The target is a bacterial histidine kinase.

Target sequence: MAAYRIQIYDDDPTAALVTQRGLQALLGDEVIVQATTNANEAWLACANGNVDLLIVDPSPYGAAAALIRAVRTYRPYLPILALTAYDTPGLRARMQALGVELYAAKPIELRELAPLVSQALHQVV

Starting minibinder sequence: MPSKESLKKFLEFIIQAQRLMDELEEKGKLPENADEVFEEWSQMLSKADDISKANEFIEDLKKYA

Computed backbone of the complex, before any changes:
């Protein structure tokens, strides 16, 4: 069985680890979840086509926005989920303008996050 | 088929451009067409050996600073 590959980019190493371990445990053998605090690492993973979903914390905005723009240029159909601690109408609008349609605000229970992840991986739209 | 080096340079350009656009927007000096121009330059850079022109967009933005 081929597992879906999920790449997490989060500048906060603790948050990155928590999200990675939670999703990996909850989704089990269906997924391989990787996390990084390094935008280049996330970018190279996405650009090489080995990623099925990118989860981005857009705080701080600059590096996250750059990653999203790069991915949209090279992989226009790769699902992206924004997972933010600073949910504002402005940030939602910026994410939507970048082509990010999946958006969740921290704190979020992993059981609430998992359906969004599953939606992205199956692309039921 | 871009090399790892080319991919890293591509992201570095986009990071620089995004950072400058954020600074200009905060100051109220960002041109209205900046996103459109940015999109055109990023597409050109992703396709081509035209990396030597990557700085033109950044230099254009600096004129508004």
């Amino acid at each position: 069985m081929a597992a879906y590959r999920i790449q997490i980019y989060d500048d906060d190493p603790t948050a990155a680890l928590v999200t990675q371990r939670g999703l990996q445990a909850l989704l089990g053998d269906e997924v391989i979840v990787q996390a990084t605090t390094n935008a280049n690492e996330a970018w190279l993973a996405c650009a090489n086509g080995n990623v099925d979903l990118l989860i981005v914390d857009p705080s701080p905005y600059g590096a996250a926005a750059a990653l999203i723009r790069a991915v949209r240029t090279y992989r226009p159909y790769l699902p992206i989920l924004a997972l933010t601690a600073y949910d504002t109408p402005g940030l939602r609008a910026r994410m939507q303008a970048l082509g990010v349609e999946l958006y969740a605000a921290k704190p979020i229970e992993l059981r609430e996050l998992a359906p969004l992840v599953s939606q992205a991986l199956h692309q039921v739209v | 088929m871009p090399s790892k080096e080319s991919l890293k340079k591509f992201l570095e350009f986009i990071i620089q451009a995004q950072r400058l656009m954020d600074e200009l927007e905060e100051k109220g000096k960002l041109p209205e067409n900046a996103d459109e121009v940015f999109e055109e330059w990023s597409q050109m850079l992703s396709k081509a050996d035209d990396i030597s022109k990557a700085n033109e967009f950044i230099e254009d933005l600096k004129k508004y600073a």

Every structure and every effect on binding described here comes from computation, not from an experiment.

Q: Is the p.Ile15Leu/p.Gln18Phe variant predicted to bind less well than the starting design?

A: No, about as well. In the binder's first helix, Leu15 rests on target Ala66 as isoleucine does. Phe18 trades glutamine's hydrogen bond to target Arg69 and contact with Gly62 for packing against Ala66, Arg69 and Leu98. Binder Ser42 gains a hydrogen bond to Arg69, while binder Phe10 and Ser46 lose target Tyr74. Gains and losses may cancel, and the start remains the working design.

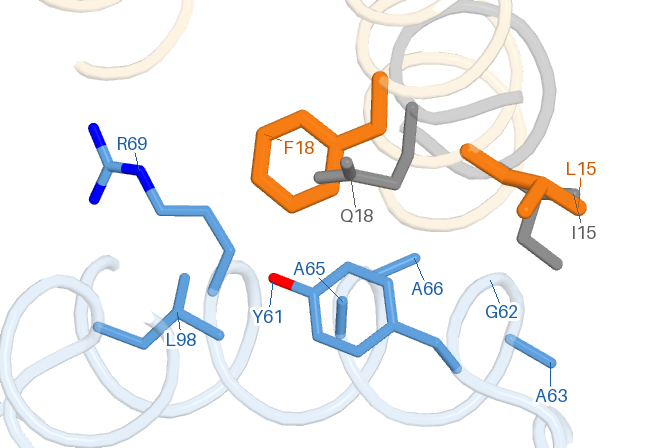
The p.Ile15Leu/p.Gln18Phe substitutions near target Ala65, Ala66 and Arg69, with old side chains gray, new ones orange and target residues blue. Dashes in these pictures mark polar contacts in a single prediction; the text goes by what most predictions agree on, which may be fewer bonds.

Q: Does p.Phe10Val/p.Phe38Arg hurt or help predicted binding?

A: It hurts, and the variant cannot be placed reliably on the target. Binder Phe10 ordinarily lies against target Trp43, Ala70, Thr73 and Tyr74, and Phe38, in the binder's second helix, leans on target Arg69. Valine may underfill the first site and arginine may be repelled at the second, but neither can be blamed individually.

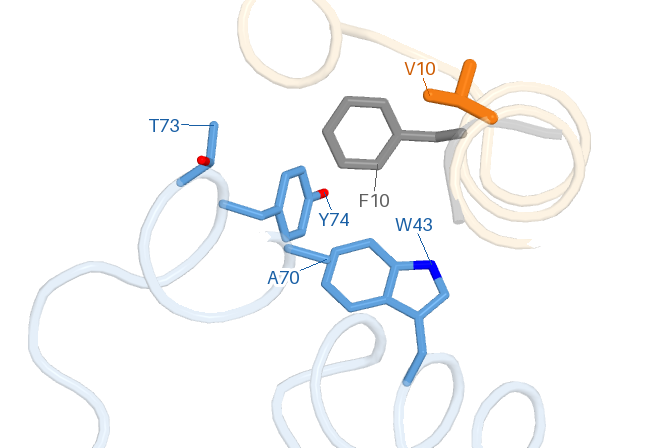
The p.Phe10Val substitution with target Trp43, Ala70, Thr73 and Tyr74.

Q: Claim: the p.Asp22Leu variant is a better predicted binder than the working design. Agree or disagree?

A: Disagree; it is about equal. Asp22, in the binder's first helix, only grazes target Tyr61 and Gly62, and leucine finds no lasting contact. The added hydrophobic surface seems to have nothing to cover, so aspartate stays.

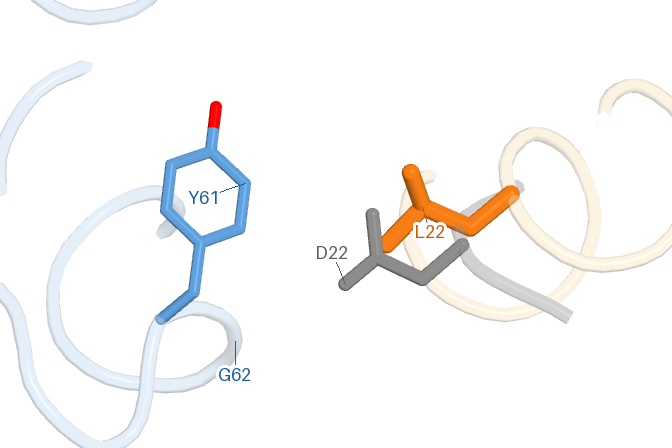
The p.Asp22Leu substitution beside target Tyr61 and Gly62.

Q: Is the p.Leu11Val variant expected to outperform the working design at binding?

A: No, it underperforms. Leu11 extends from the binder's first helix to target Ala39, Asn40, Trp43 and Ala66, bridging two target helices. Valine yields no dependable model of the complex. It is probably too short to span this patch, and it is also less suited to a helix.

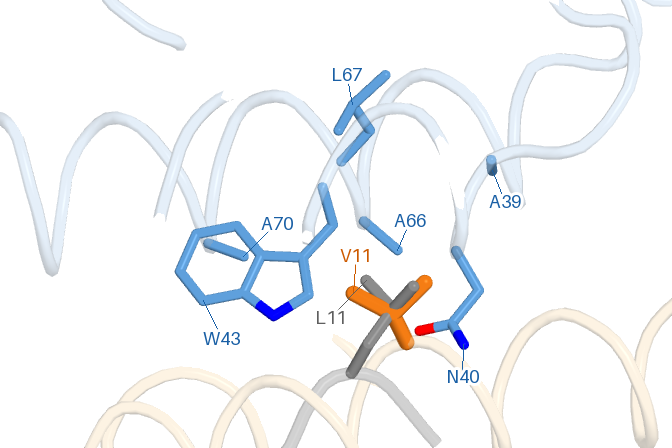
The p.Leu11Val substitution with target Ala39, Asn40, Trp43 and Ala66.

Q: In which direction does p.Leu7Asp push predicted binding?

A: Downward. Leu7, early in the binder's first helix, nestles among target Trp43, Leu44, Ala47 and Tyr74, with a backbone hydrogen bond to Trp43. The variant's placement is uncertain, but burying a charged carboxylate against this largely nonpolar surface would likely be costly.

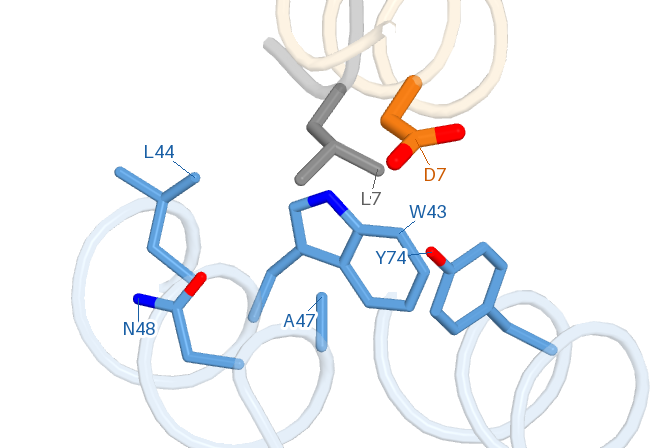
The p.Leu7Asp substitution near target Trp43, Leu44, Ala47 and Tyr74.

Q: Is the p.Phe10Trp/p.Asp35Leu variant predicted to bind less well than the working design?

A: Yes, less well, and no clear bound arrangement emerges. Tryptophan may crowd the space binder Phe10 occupies between target Trp43 and Tyr74. In the binder's second helix, leucine cannot reproduce the salt bridge from Asp35 to target Arg69. Either substitution, or both, could be responsible.

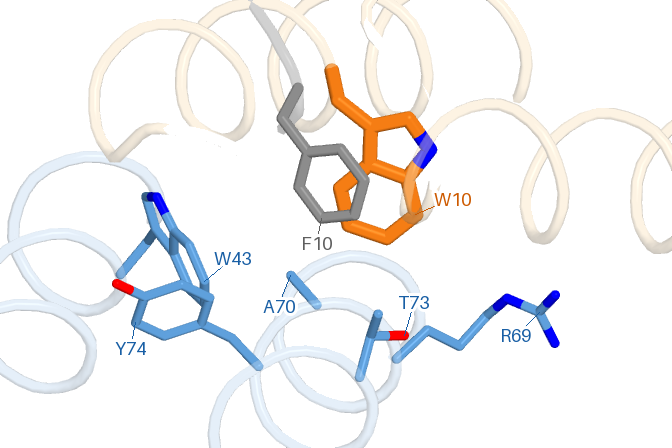
The p.Phe10Trp substitution with target Trp43, Ala70, Thr73 and Tyr74.

Q: Does p.Gln18Asp hurt or help computed binding?

A: Neither. Binder Gln18 touches target Gly62 and Ala65 and hydrogen bonds to Arg69, whereas aspartate makes only a salt bridge to Arg69. Binder Leu11 also loses target Ala66, and binder Ser46 loses its backbone hydrogen bond to target Tyr74. The charge pair may just offset these losses, and glutamine stays.

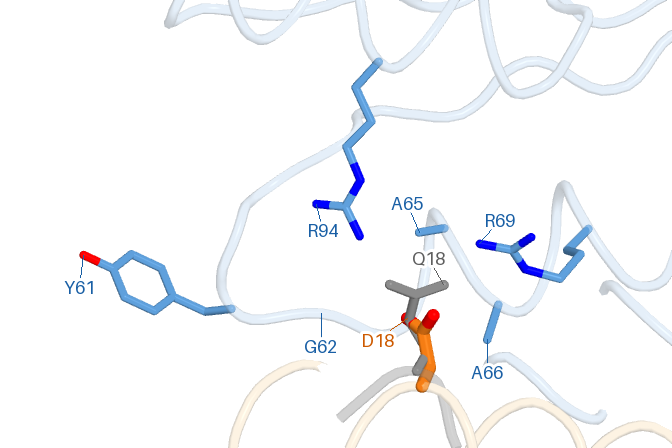
The p.Gln18Asp substitution near target Gly62, Ala65 and Arg69.

Q: Claim: p.Gln18Ile makes a better predicted binder than the working design. Agree or disagree?

A: Disagree; it is predicted to bind worse, with no trustworthy bound structure. Isoleucine cannot hydrogen bond to target Arg69, but the earlier phenylalanine variant loses that bond and holds level. A likelier cause is isoleucine's branching next to the backbone, which may fit poorly here.

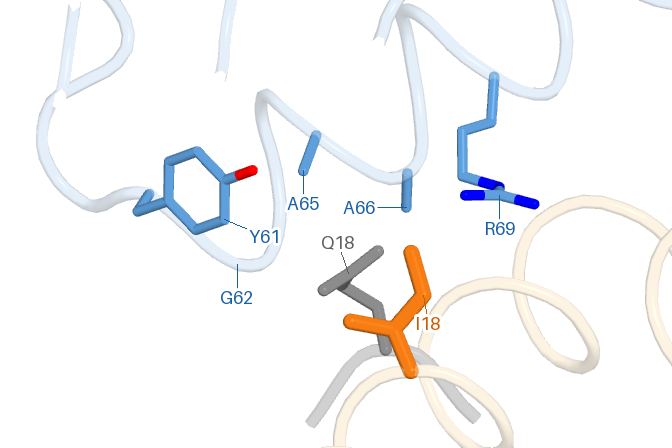
The p.Gln18Ile substitution near target Gly62, Ala65 and Arg69.

Q: Does the p.Leu7Tyr variant outperform the working design in modelled binding?

A: No, it underperforms, and its position on the target is unresolved. Tyrosine's ring may be too large for the space beside target Trp43, Leu44 and Tyr74. Together with the aspartate result, this suggests that binder position 7 prefers a medium-sized, nonpolar side chain.

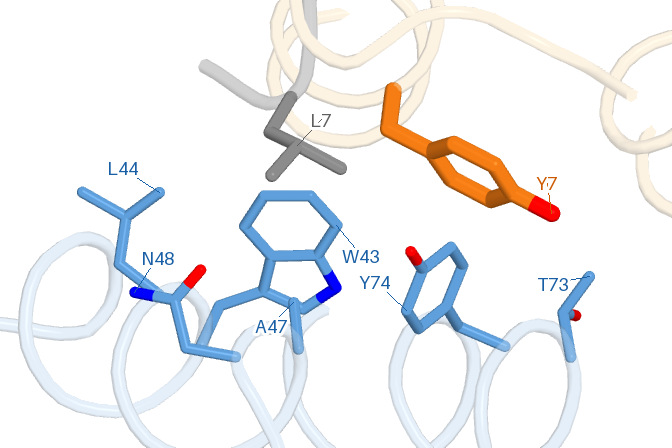
The p.Leu7Tyr substitution with target Trp43, Leu44, Ala47 and Tyr74.

Q: In which direction does p.Ile14Leu push predicted binding?

A: Upward. Ile14, in the middle of the binder's first helix, contacts only target Ala66. Leucine reaches Ala70 as well, and binder Ile15 picks up target Ala63. Moving the branch point outward apparently lets the same volume lie more snugly over these small alanines. This variant becomes the working design.

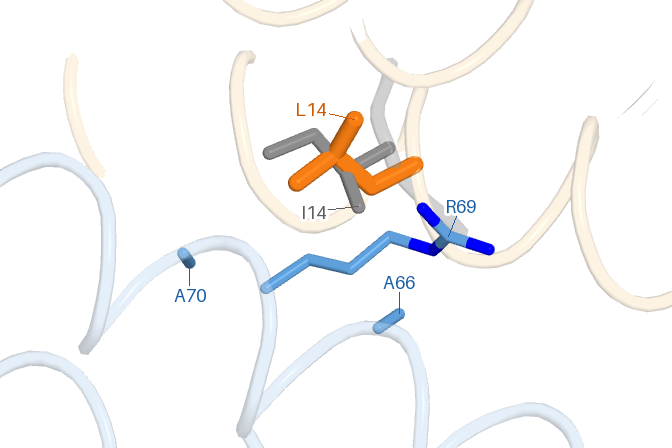
The p.Ile14Leu substitution beside target Ala66, Arg69 and Ala70.

Q: Is the p.Lys8Glu variant expected to bind less well than the working design?

A: No, about as well. At this position in the binder's first helix, both side chains lie against target Asn40 and Leu44, and glutamate adds a hydrogen bond to Asn40. The carbon stem they share may matter more than the charge at the tip. Lysine is retained.

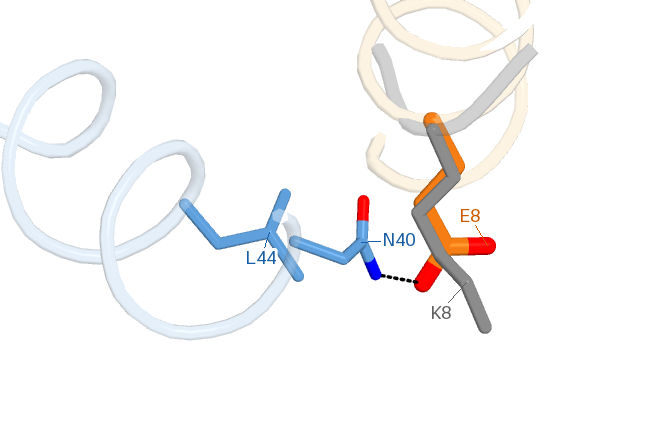
The p.Lys8Glu substitution with target Asn40 and Leu44.

Q: Does p.Ser42Ile hurt or help predicted binding?

A: It helps greatly. In the working design, Ser42 of the second helix has no consistent contact with the target. Isoleucine reaches target Arg69 and Thr73, plausibly filling a gap over the arginine's carbon stem and the threonine's methyl group. Even polar residues offer nonpolar surface for packing. The substitution is carried forward alongside Leu14.

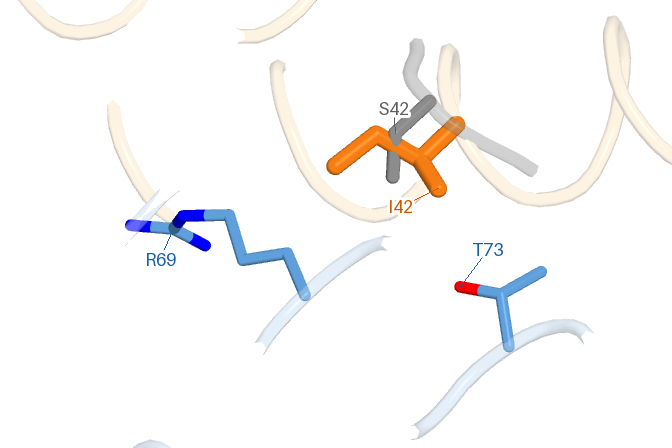
The p.Ser42Ile substitution beside target Arg69 and Thr73.

Q: Claim: the p.Leu14Phe variant is a better predicted binder than the working design. Agree or disagree?

A: Disagree; its predicted binding is far worse. Binder Leu14 now fits against target Ala66, Arg69 and Ala70, while phenylalanine gives no reliable complex. Alanines allow helices to approach closely, so a large, rigid ring may wedge them apart. Leucine stays.

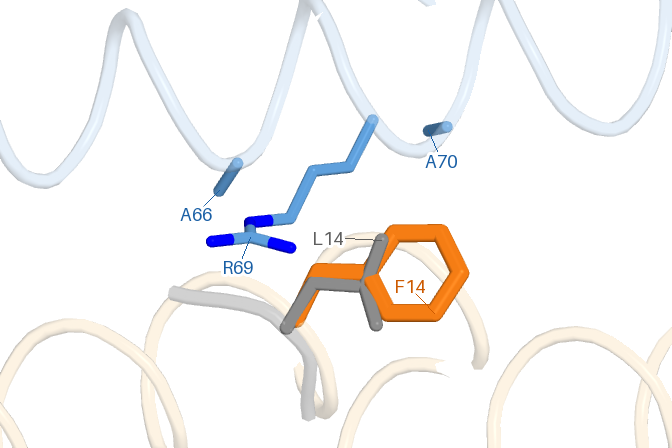
The p.Leu14Phe substitution near target Ala66, Arg69 and Ala70.

Q: Is the p.Ser6Phe/p.Asp35Glu variant expected to outperform the working design at binding?

A: Yes, it outperforms. In the binder's first helix, Phe6 brushes target Tyr74, where serine makes no stable contact. Binder Glu35 keeps the salt bridge to target Arg69 with a longer side chain. Elsewhere, binder Lys8 gains contact with target Asn40, binder Gln18 meets target Tyr61, and binder Asp22 forms a salt bridge with target Arg94. Binder Leu7 loses target Ala47 and Tyr74, and binder Phe10 loses target Trp43. The binder may be settling slightly differently, though neither substitution can be credited alone. Both are carried forward.

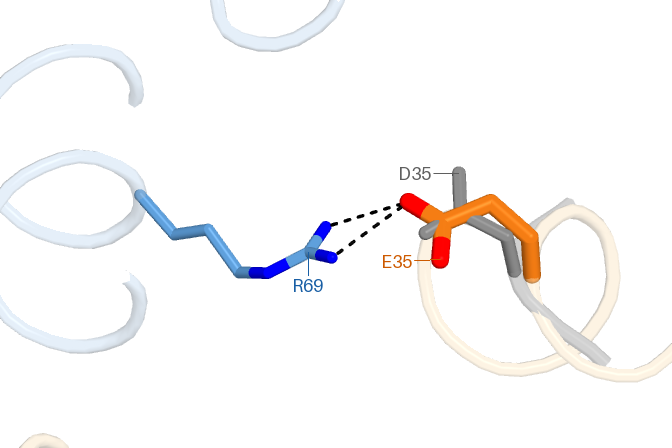
The p.Asp35Glu substitution with target Arg69.

Q: In which direction does p.Leu11Glu push computed binding?

A: Sharply downward. Glutamate still touches target Asn40 and Trp43 but gives up leucine's contacts with Ala39 and Ala66. Binder Leu7 and Lys8 also lose target Leu44, and binder Ile15 loses target Ala63. An unpaired charge in this mostly nonpolar patch probably loosens the first helix along its length. Leucine is retained.

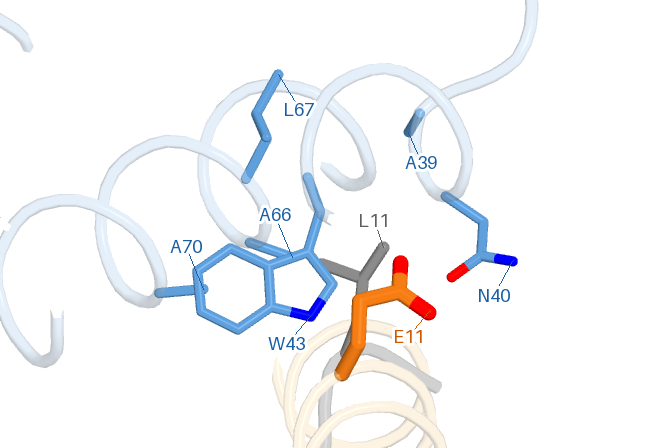
The p.Leu11Glu substitution with target Ala39, Asn40, Trp43 and Ala66.

Q: Is the p.Arg19Ser variant predicted to bind less well than the working design?

A: No, about as well. Arg19, in the binder's first helix, merely skims target Gly62 and Ala63, and serine makes no persistent contact. The long side chain appears to contribute little, and the working design is unchanged.

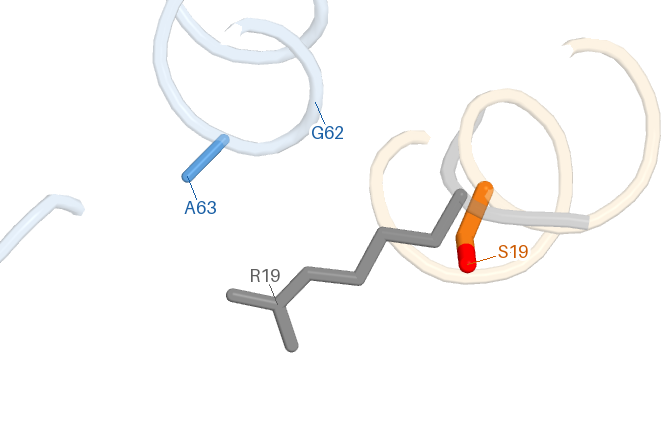
The p.Arg19Ser substitution beside target Gly62 and Ala63.

Q: Which design ranks best overall?

A: The one carrying p.Ser6Phe/p.Ile14Leu/p.Asp35Glu/p.Ser42Ile. It is predicted to bind far better than the start, and its interface is modelled with confidence.

Its sequence is: MPSKEFLKKFLEFLIQAQRLMDELEEKGKLPENAEEVFEEWIQMLSKADDISKANEFIEDLKKYA

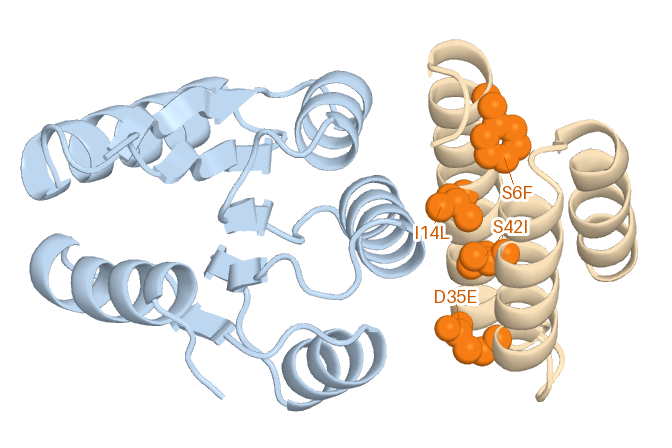
The whole final complex, with the target pale blue, the binder pale orange and the side chains that differ from the start as orange spheres.

Q: What does this target want from a binder?

A: The predictions favor a closely fitted nonpolar face on the binder's first helix: Leu7 and Leu11 around target Trp43, Phe10 against target Ala70 and Tyr74, and Leu14 over target Ala66 and Ala70. On the second helix, they favor hydrophobic Ile42 against target Thr73 and Phe38 along target Arg69. Acidic residues border this core, with binder Glu35 and Glu39 pairing with Arg69, and binder Asp22 and Glu25 with target Arg94.

Binder positions 8 and 19 tolerate the substitutions tried. The predictions disfavor negative charge at 7 or 11, aromatic bulk at 7 or 14, valine at 11 and isoleucine at 18. Resizing binder Phe10 also looks unfavorable, although that evidence comes only from paired substitutions.